# Changing a minibinder against a DUF1311 domain-containing protein

The target is a DUF1311 domain-containing protein from Alphaproteobacteria.

Target sequence: MGVAKMKSHIRGVAMVIFLGLMTALPTAAQDVREATDACLSEKIETEAQLLGCVTKALAPCMLEPSDMNSSATLCFRGKIEAFEAGIKLGVSQLSDRATNEAFKLINIELKYDMLSGLLQCDRMEELAAAFSKYGAEAIQRQKAQCRATTLGLSYARLTLRAQEF

Starting binder sequence: DLIEKMAEVLRIIAKKHPNLEKYVDNFIKEARRAAGDPEHVKELGKFYYELMVSQAGEVDEEAEKAYKEVMA

Predicted structure:
């Protein structure tokens, strides 16, 4: 995989739209996609590097103190919404630019990656609750982090694939 | 005032389920950090209300009525 460079169309469109609406909207959601995009503009050659970009972008939520679990959870949920919006936009843009065959295959990859990852987050929650290792707040935080990471990876991979067109 | 109104809702649940009182304390702590943002305080309140209902295994009708009034 060569240099994964986010063209300004995604970053610019997202920044322009959110800047025009910032007086009433949470800006932290857009910051996570911008941080992810900036990291992706470096040379990304491995899945570990891709995950690194996502975890770096999620660091503000991960750094919430261990006794602020609901704040961390809500932070992750905001990032989930931002990644979901980015995925929706990216799929729309890809459908316009890719061949029908490439779009079909990329859309299949996206669907199954998201489904598999999100279901695993649910299983992790169920197992954590069954073993009573952590309090319910911490389990919700862990689940929200798992979901944010899953959607962040889906977003990042889609973003890199879109650069081929 | 919003924080105290929501805390009173959560206390209705905690009175019947004393093992959940720690969540009232946690709500108050986290909501105080967000006190300048009433929408965020409501989000924290929703998080703890849903968590406490789930942990209690029931919906207390008095708490639910009070919750809906605070969230209106």
């Amino acid at each position: 995989m060569g240099v994964a460079k986010m063209k300004s169309h995604i970053r610019g469109v997202a920044m322009v739209i959110f800047l025009g609406l910032m007086t009433a909207l949470p800006t932290a959601a857009q910051d996570v996609r911008e941080a992810t995009d900036a990291c992706l503009s470096e040379k990304i050659e491995t899945e570990a590097q891709l995950l690194g970009c996502v975890t770096k972008a999620l660091a503000p939520c991960m750094l919430e103190p261990s006794d602020m679990n609901s704040s961390a959870t809500l932070c992750f949920r905001g990032k989930i919404e931002a990644f979901e919006a980015g995925i929706k936009l990216g799929v729309s843009q890809l459908s316009d630019r890719a061949t029908n065959e490439a779009f079909k295959l990329i859309n299949i990859e996206l669907k199954y990656d998201m489904l598999s990852g999100l279901l695993q987050c649910d299983r992790m929650e169920e197992l954590a609750a069954a073993f009573s290792k952590y309090g319910a707040e911490a389990i919700q935080r862990q689940k929200a982090q798992c979901r944010a990471t899953t959607l962040g990876l889906s977003y990042a991979r889609l973003t890199l694939r879109a650069q081929e067109f | 005032d919003l924080i105290e109104k929501m805390a009173e809702v959560l206390r209705i649940i905690a009175k019947k389920h004393p093992n959940l009182e720690k969540y009232v304390d946690n709500f108050i702590k986290e909501a105080r950090r967000a006190a300048g943002d009433p929408e965020h305080v409501k989000e924290l309140g929703k998080f703890y209300y849903e968590l406490m209902v789930s942990q209690a295994g029931e919906v207390d009708e008095e708490a639910e009525k009070a919750y809906k009034e605070v969230m209106a």

Every structure and binding effect described here is a computational prediction, not a measurement.

## R33→K

Can lysine stand in for arginine on the binder's second helix? R33→K is a predicted loss against the parent, the best design so far, which here is the starting binder.

Both side chains rest against target M68, but only arginine forms a salt bridge with target E64. Binder L44 also slips off target S70. Positive charge alone seems insufficient, perhaps because the bridge needs arginine's reach and broad tip.

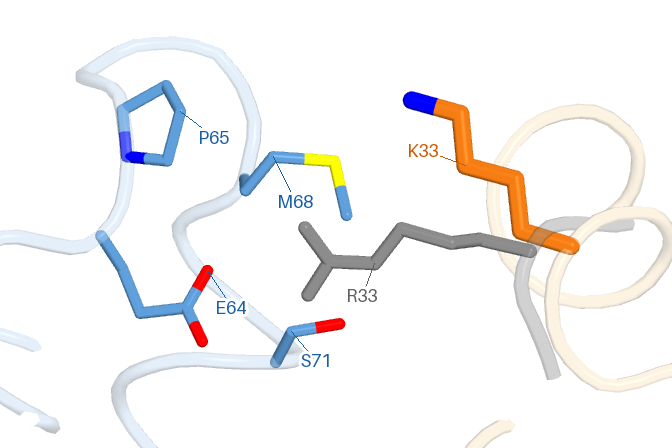
R33→K beside target E64, P65, M68 and S71, with the old side chain in gray, the new one in orange and target residues in blue. Dashes in these pictures mark polar contacts in a single prediction; the discussion ignores those that don't recur across predictions.

## H40→Q

What does glutamine do in place of this histidine on the third helix? H40→Q is expected to help, and the mutant becomes the parent.

Histidine lies against target L74, whereas glutamine only grazes it. Reduced contact does not explain the result.

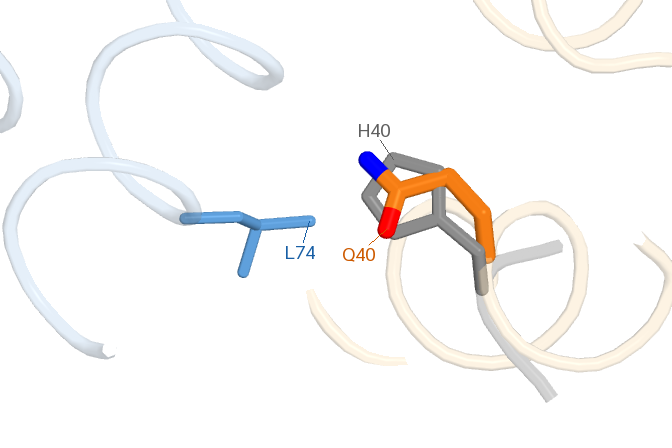
H40→Q with target L74.

## Y48→R

How does the third helix take a swap from tyrosine to arginine? Y48→R brings a large predicted loss.

Tyrosine packs against and hydrogen-bonds to both target S70 and E137. Arginine keeps a hydrogen bond to S70 and forms a salt bridge with E137, but gives up the packing. Binder K29 and E30 also lose hydrogen bonds. A flexible chain may be a poor substitute for a ring here, even with a complementary charge.

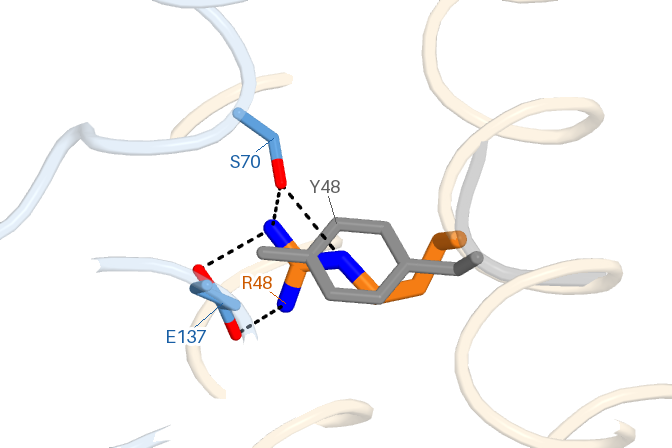
Y48→R with target S70 and E137.

## N26→K

What follows from a positive charge at position 26 of the second helix? N26→K is predicted to impair binding severely.

Asparagine's hydrogen bond to target E137 gives way to a salt bridge. Meanwhile binder Y23 leaves E137, and binder K29 loses its hydrogen bond to the backbone of target D67. The short amide probably fits this spot in a way that the longer lysine cannot.

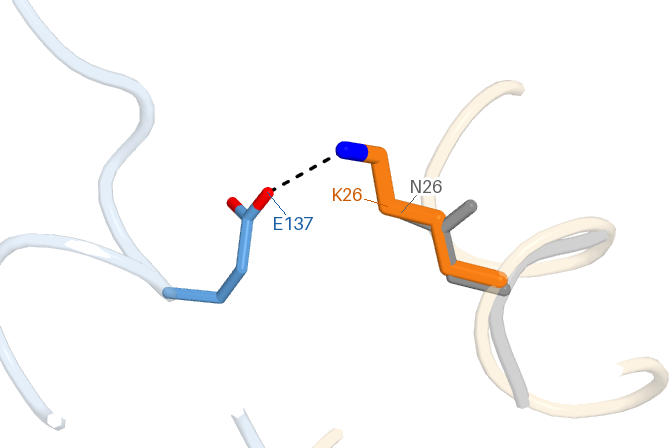
N26→K with target E137.

## K29→E and Y48→H

How does a charge reversal on the second helix combine with a smaller ring on the third? The mutant with K29→E and Y48→H is a far poorer predicted binder.

No reliable bound arrangement emerges. In the parent, K29 forms a salt bridge with target D67, so glutamate could repel that residue. However, Y48's contacts with target S70 and E137 are also at stake, and this mutant cannot separate the effects.

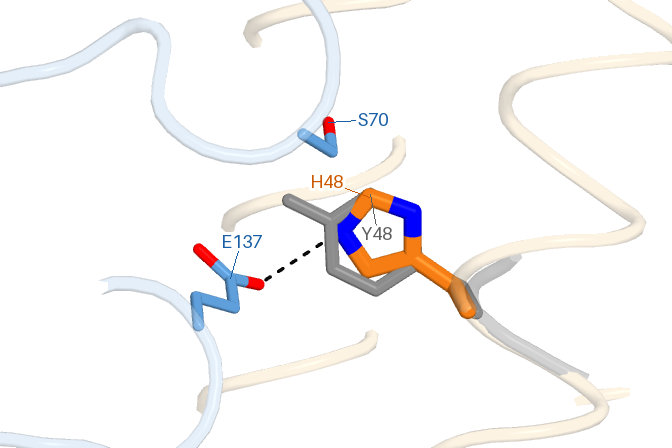
Y48→H with target S70 and E137.

## L51→F

What happens with an aromatic residue at position 51 of the third helix? L51→F is expected to hurt badly.

The parent's leucine just brushes target A136 and E137, and the mutant cannot be placed on the target with confidence. Light contact need not mean spare room: the rigid ring may crowd the interface.

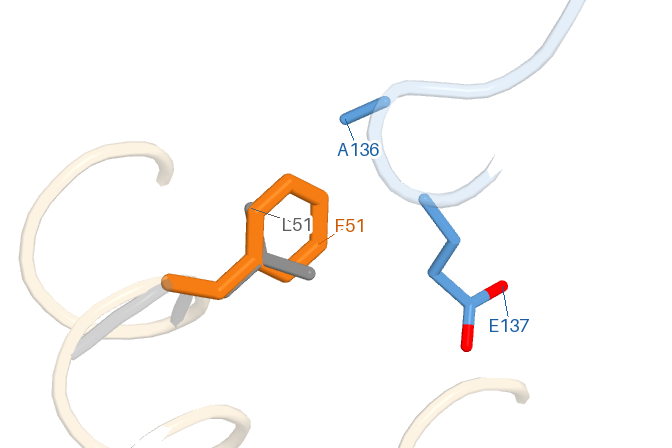
L51→F with target A136 and E137, the mutant overlaid on the parent's pose.

## Q40→V

How does a small, branched hydrophobic residue compare with glutamine? Q40→V gives a poorer predicted binder.

Valine has no lasting contact with the target, and binder E43 now settles against target L74. The contacts say little about why, though valine's low preference for helices may contribute.

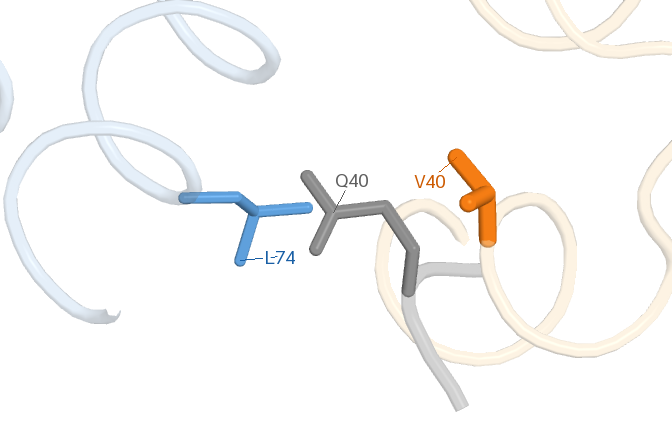
Q40→V with target L74.

## L51→E

What if position 51 carries an acid? L51→E is predicted to impair binding.

Glutamate skims target A136 but no longer reaches E137, and binder E30 loses a hydrogen bond to target S70. A negative charge plausibly suits neither alanine's methyl group nor the acidic E137 beside it.

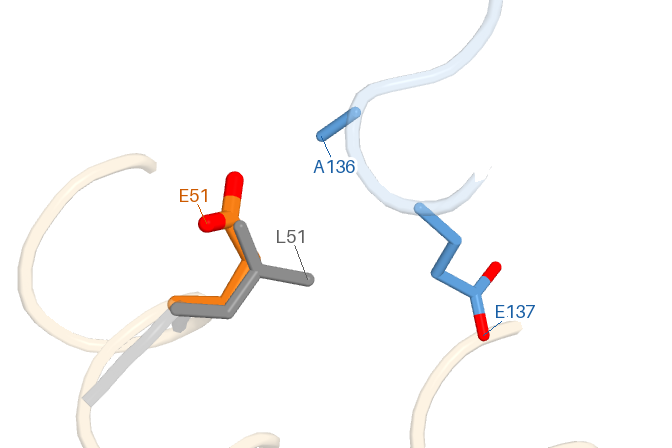
L51→E with target A136 and E137.

## E43→A and Y48→R

How does arginine at 48 fare when third-helix E43 is trimmed too? Together, E43→A and Y48→R are a predicted loss, though a milder one than Y48→R alone.

Arginine again bonds to target S70 and E137, and now also packs against E137. Alanine, like the glutamate before it, hardly meets target L74. The two arginine mutants differ only at 43, so alanine appears to soften the loss, perhaps by removing a negative charge near an acidic target surface.

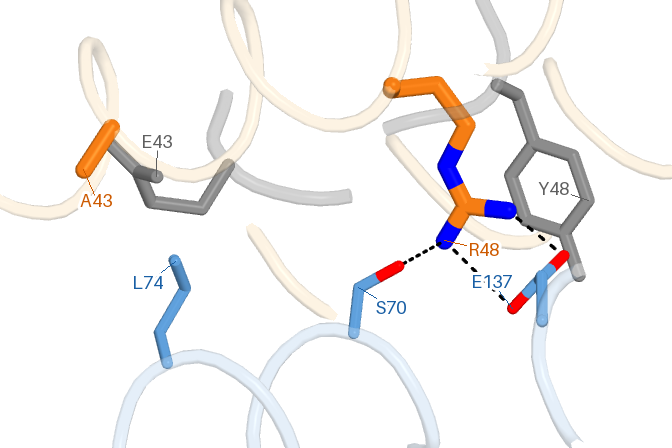
Y48→R and E43→A with target S70, L74 and E137.

## R33→M

Can a long, uncharged side chain replace arginine? The predicted loss from R33→M is large.

The mutant has no dependable docked position. Methionine might lie against target M68, but it cannot form a salt bridge with target E64. Together with the lysine result, this suggests that the bridge matters.

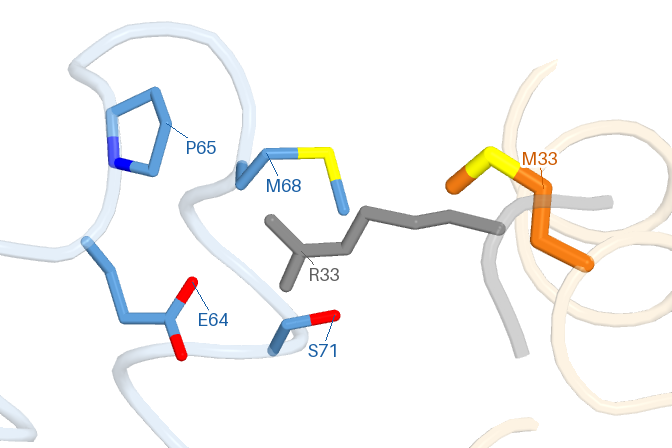
R33→M with target E64, P65, M68 and S71.

## N26→E and Q55→N

What comes of an acid at 26 and a shorter amide at 55, on the third helix? N26→E with Q55→N is expected to hurt greatly.

The binder docks differently. Its position 26 leaves target E137 and grazes K88, while position 55 trades a light touch on target A136 for a hydrogen bond to R147. Repulsion between binder E26 and target E137 could drive the shift, but neither change is tested alone.

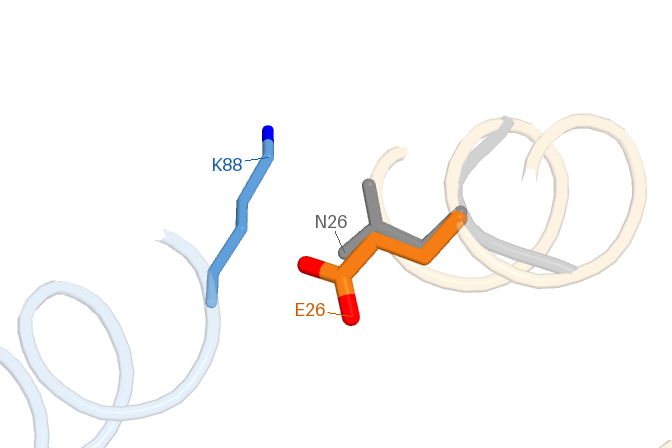
N26→E with target K88, the parent overlaid on the new pose.

## E30→N and E43→A

What is the effect of removing an acid from each of the second and third helices? E30→N with E43→A is a predicted gain, and both changes pass into the new parent.

Binder E30 hydrogen-bonds to target S70 and S71 but sits close to the like-charged E137. Asparagine still bonds to both serines and rests on target M68, with fewer backbone hydrogen bonds and no charge conflict. A43 remains at the fringe of target L74. Relief of repulsion is a reasonable explanation, although the credit belongs to the pair.

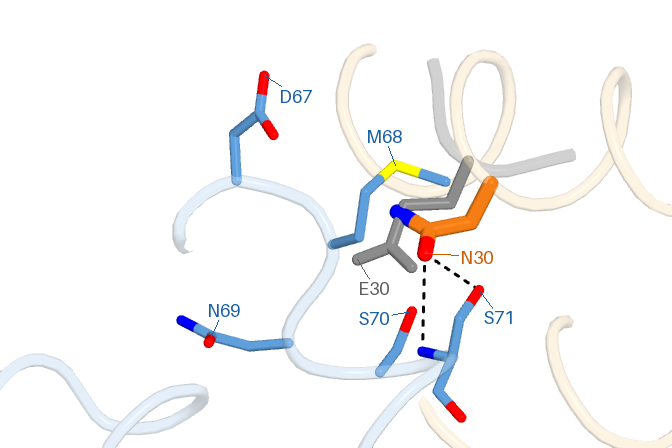
E30→N with target D67, M68, N69, S70 and S71.

## K29→H and Y48→L

How do histidine at 29 and leucine at 48 work together? K29→H with Y48→L makes a much poorer predicted binder.

The complex has no trustworthy geometry. Histidine is short and mostly neutral, an unlikely replacement in lysine's salt bridge with target D67. Leucine's side chain cannot hydrogen-bond to target S70 or E137. Either change, or both, could be responsible.

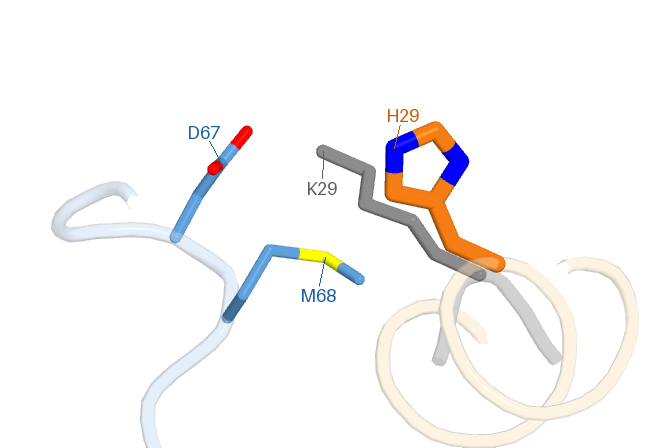
K29→H with target D67 and M68, the mutant overlaid on the parent's pose.

## F47→I

What does an aliphatic side chain do at position 47 of the third helix? F47→I leaves predicted binding about the same, and the parent stays.

Phenylalanine packs against target S70, T73, E137 and Q140, while isoleucine makes only glancing contacts in that area. Binder N30 loses its hydrogen bond to S70, but binder A43 closes in on target L74, which may compensate. The ring appears dispensable.

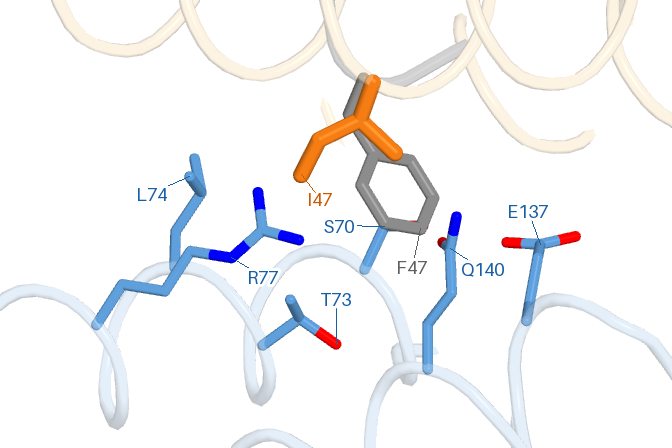
F47→I with target S70, T73, L74, R77, E137 and Q140.

## Y48→H

What does histidine at 48 do by itself in the current parent? Y48→H is predicted to improve binding, so this mutant becomes the parent.

Histidine keeps both the packing and the hydrogen bond with target S70 while releasing E137. Binder L51 now packs against target A136 and E137, and binder Q55 against A136. A compact polar ring may let the helix settle closer without sacrificing the fit at S70. This casts suspicion on K29→E in the earlier pairing, although that mutant had a different parent.

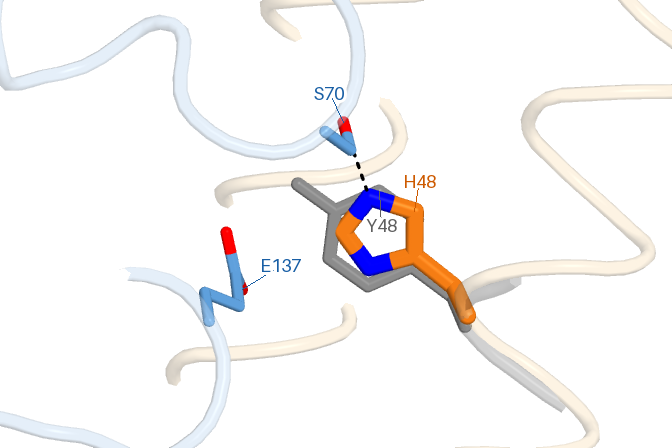
Y48→H with target S70 and E137.

## N30→E and Q40→H

What happens when positions 30 and 40 return to their starting residues? N30→E with Q40→H produces a large predicted loss.

Glutamate regains backbone hydrogen bonding to target S70, along with its closeness to the acidic E137. H40 finds no stable partner, and binder H48 abandons S70 for a hydrogen bond to E137. Renewed repulsion and the displaced H48 may outweigh the added bonds, but the two changes cannot be judged separately.

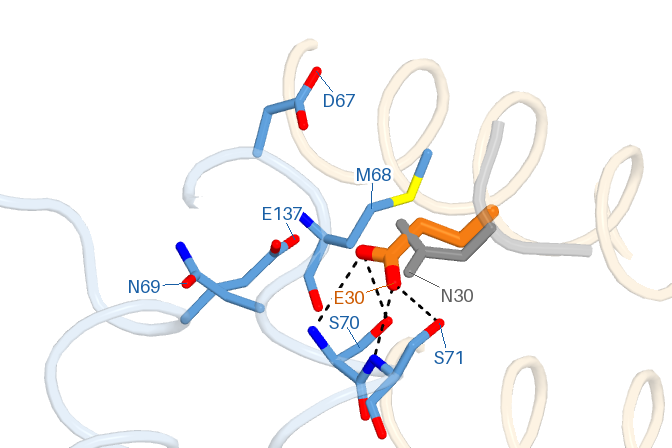
N30→E with target D67, M68, N69, S70, S71 and E137.

## N26→D and A43→V

How does the binder respond to aspartate at 26 and valine at 43? N26→D with A43→V is predicted to weaken binding sharply.

Aspartate has nearly asparagine's shape, yet it loses the hydrogen bond to target E137 and puts a negative charge beside it. Valine makes fuller contact with target L74. The charge conflict is the more obvious suspect, but valine could also destabilize its helix.

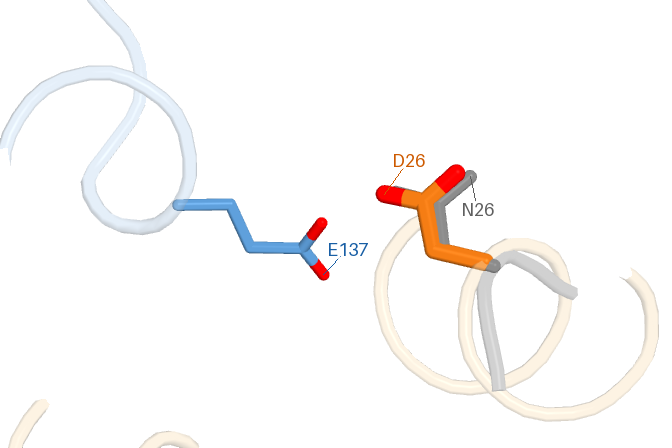
N26→D with target E137.

## L44→I

Does it matter which isomer occupies position 44 of the third helix? L44→I is expected to hurt a great deal.

Leucine rests on both target S70 and L74, whereas isoleucine meets only L74. Moving the branch toward the backbone apparently spoils a fit that depends on shape as well as hydrophobicity.

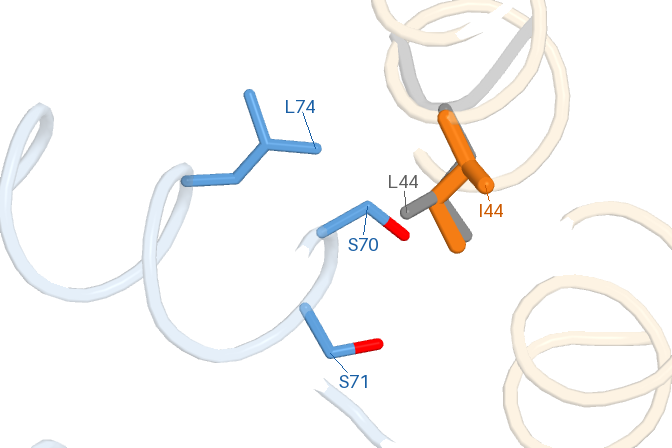
L44→I with target S70, S71 and L74.

## The resulting design

The best design carries E30→N, H40→Q, E43→A and Y48→H. It is a far better predicted binder than the starting sequence, and its interface is modelled with confidence.

Final binder sequence: DLIEKMAEVLRIIAKKHPNLEKYVDNFIKNARRAAGDPEQVKALGKFHYELMVSQAGEVDEEAEKAYKEVMA

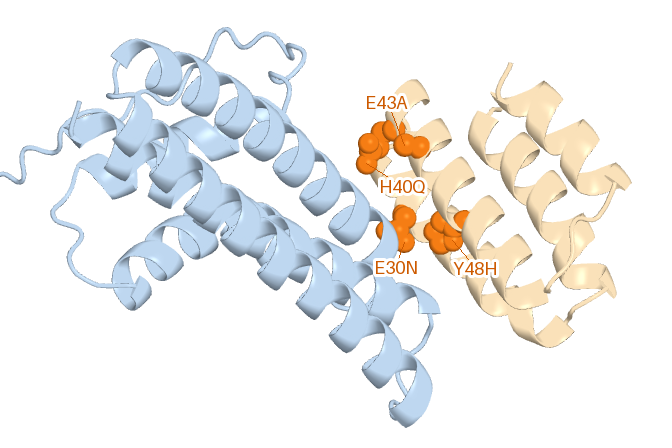
The whole final complex, with the target in pale blue, the binder in pale orange and side chains that differ from the start as orange spheres.

## What this target wants from a binder

On the binder's second helix, the predictions favor arginine at 33 and lysine at 29, paired with target E64 and D67 and resting on M68. They favor short, neutral amides at 26, facing target E137, and at 30, bonding to target S70 and S71. The evidence for 29 and 30 comes only from paired changes.

On the third helix, they favor leucine at 44 against target S70 and L74, a compact polar ring at 48 against S70, and leucine at 51 over target A136 and E137. Position 47 accepts phenylalanine or isoleucine. At the edge, glutamine at 40 and alanine at 43 fare well with little contact.

The predictions argue against acids near target E137 or D67, extra bulk at 51, and isoleucine at 44. They also discourage long basic residues at 26 or 48, where a new salt bridge to target E137 comes with lost contacts and poorer predicted binding.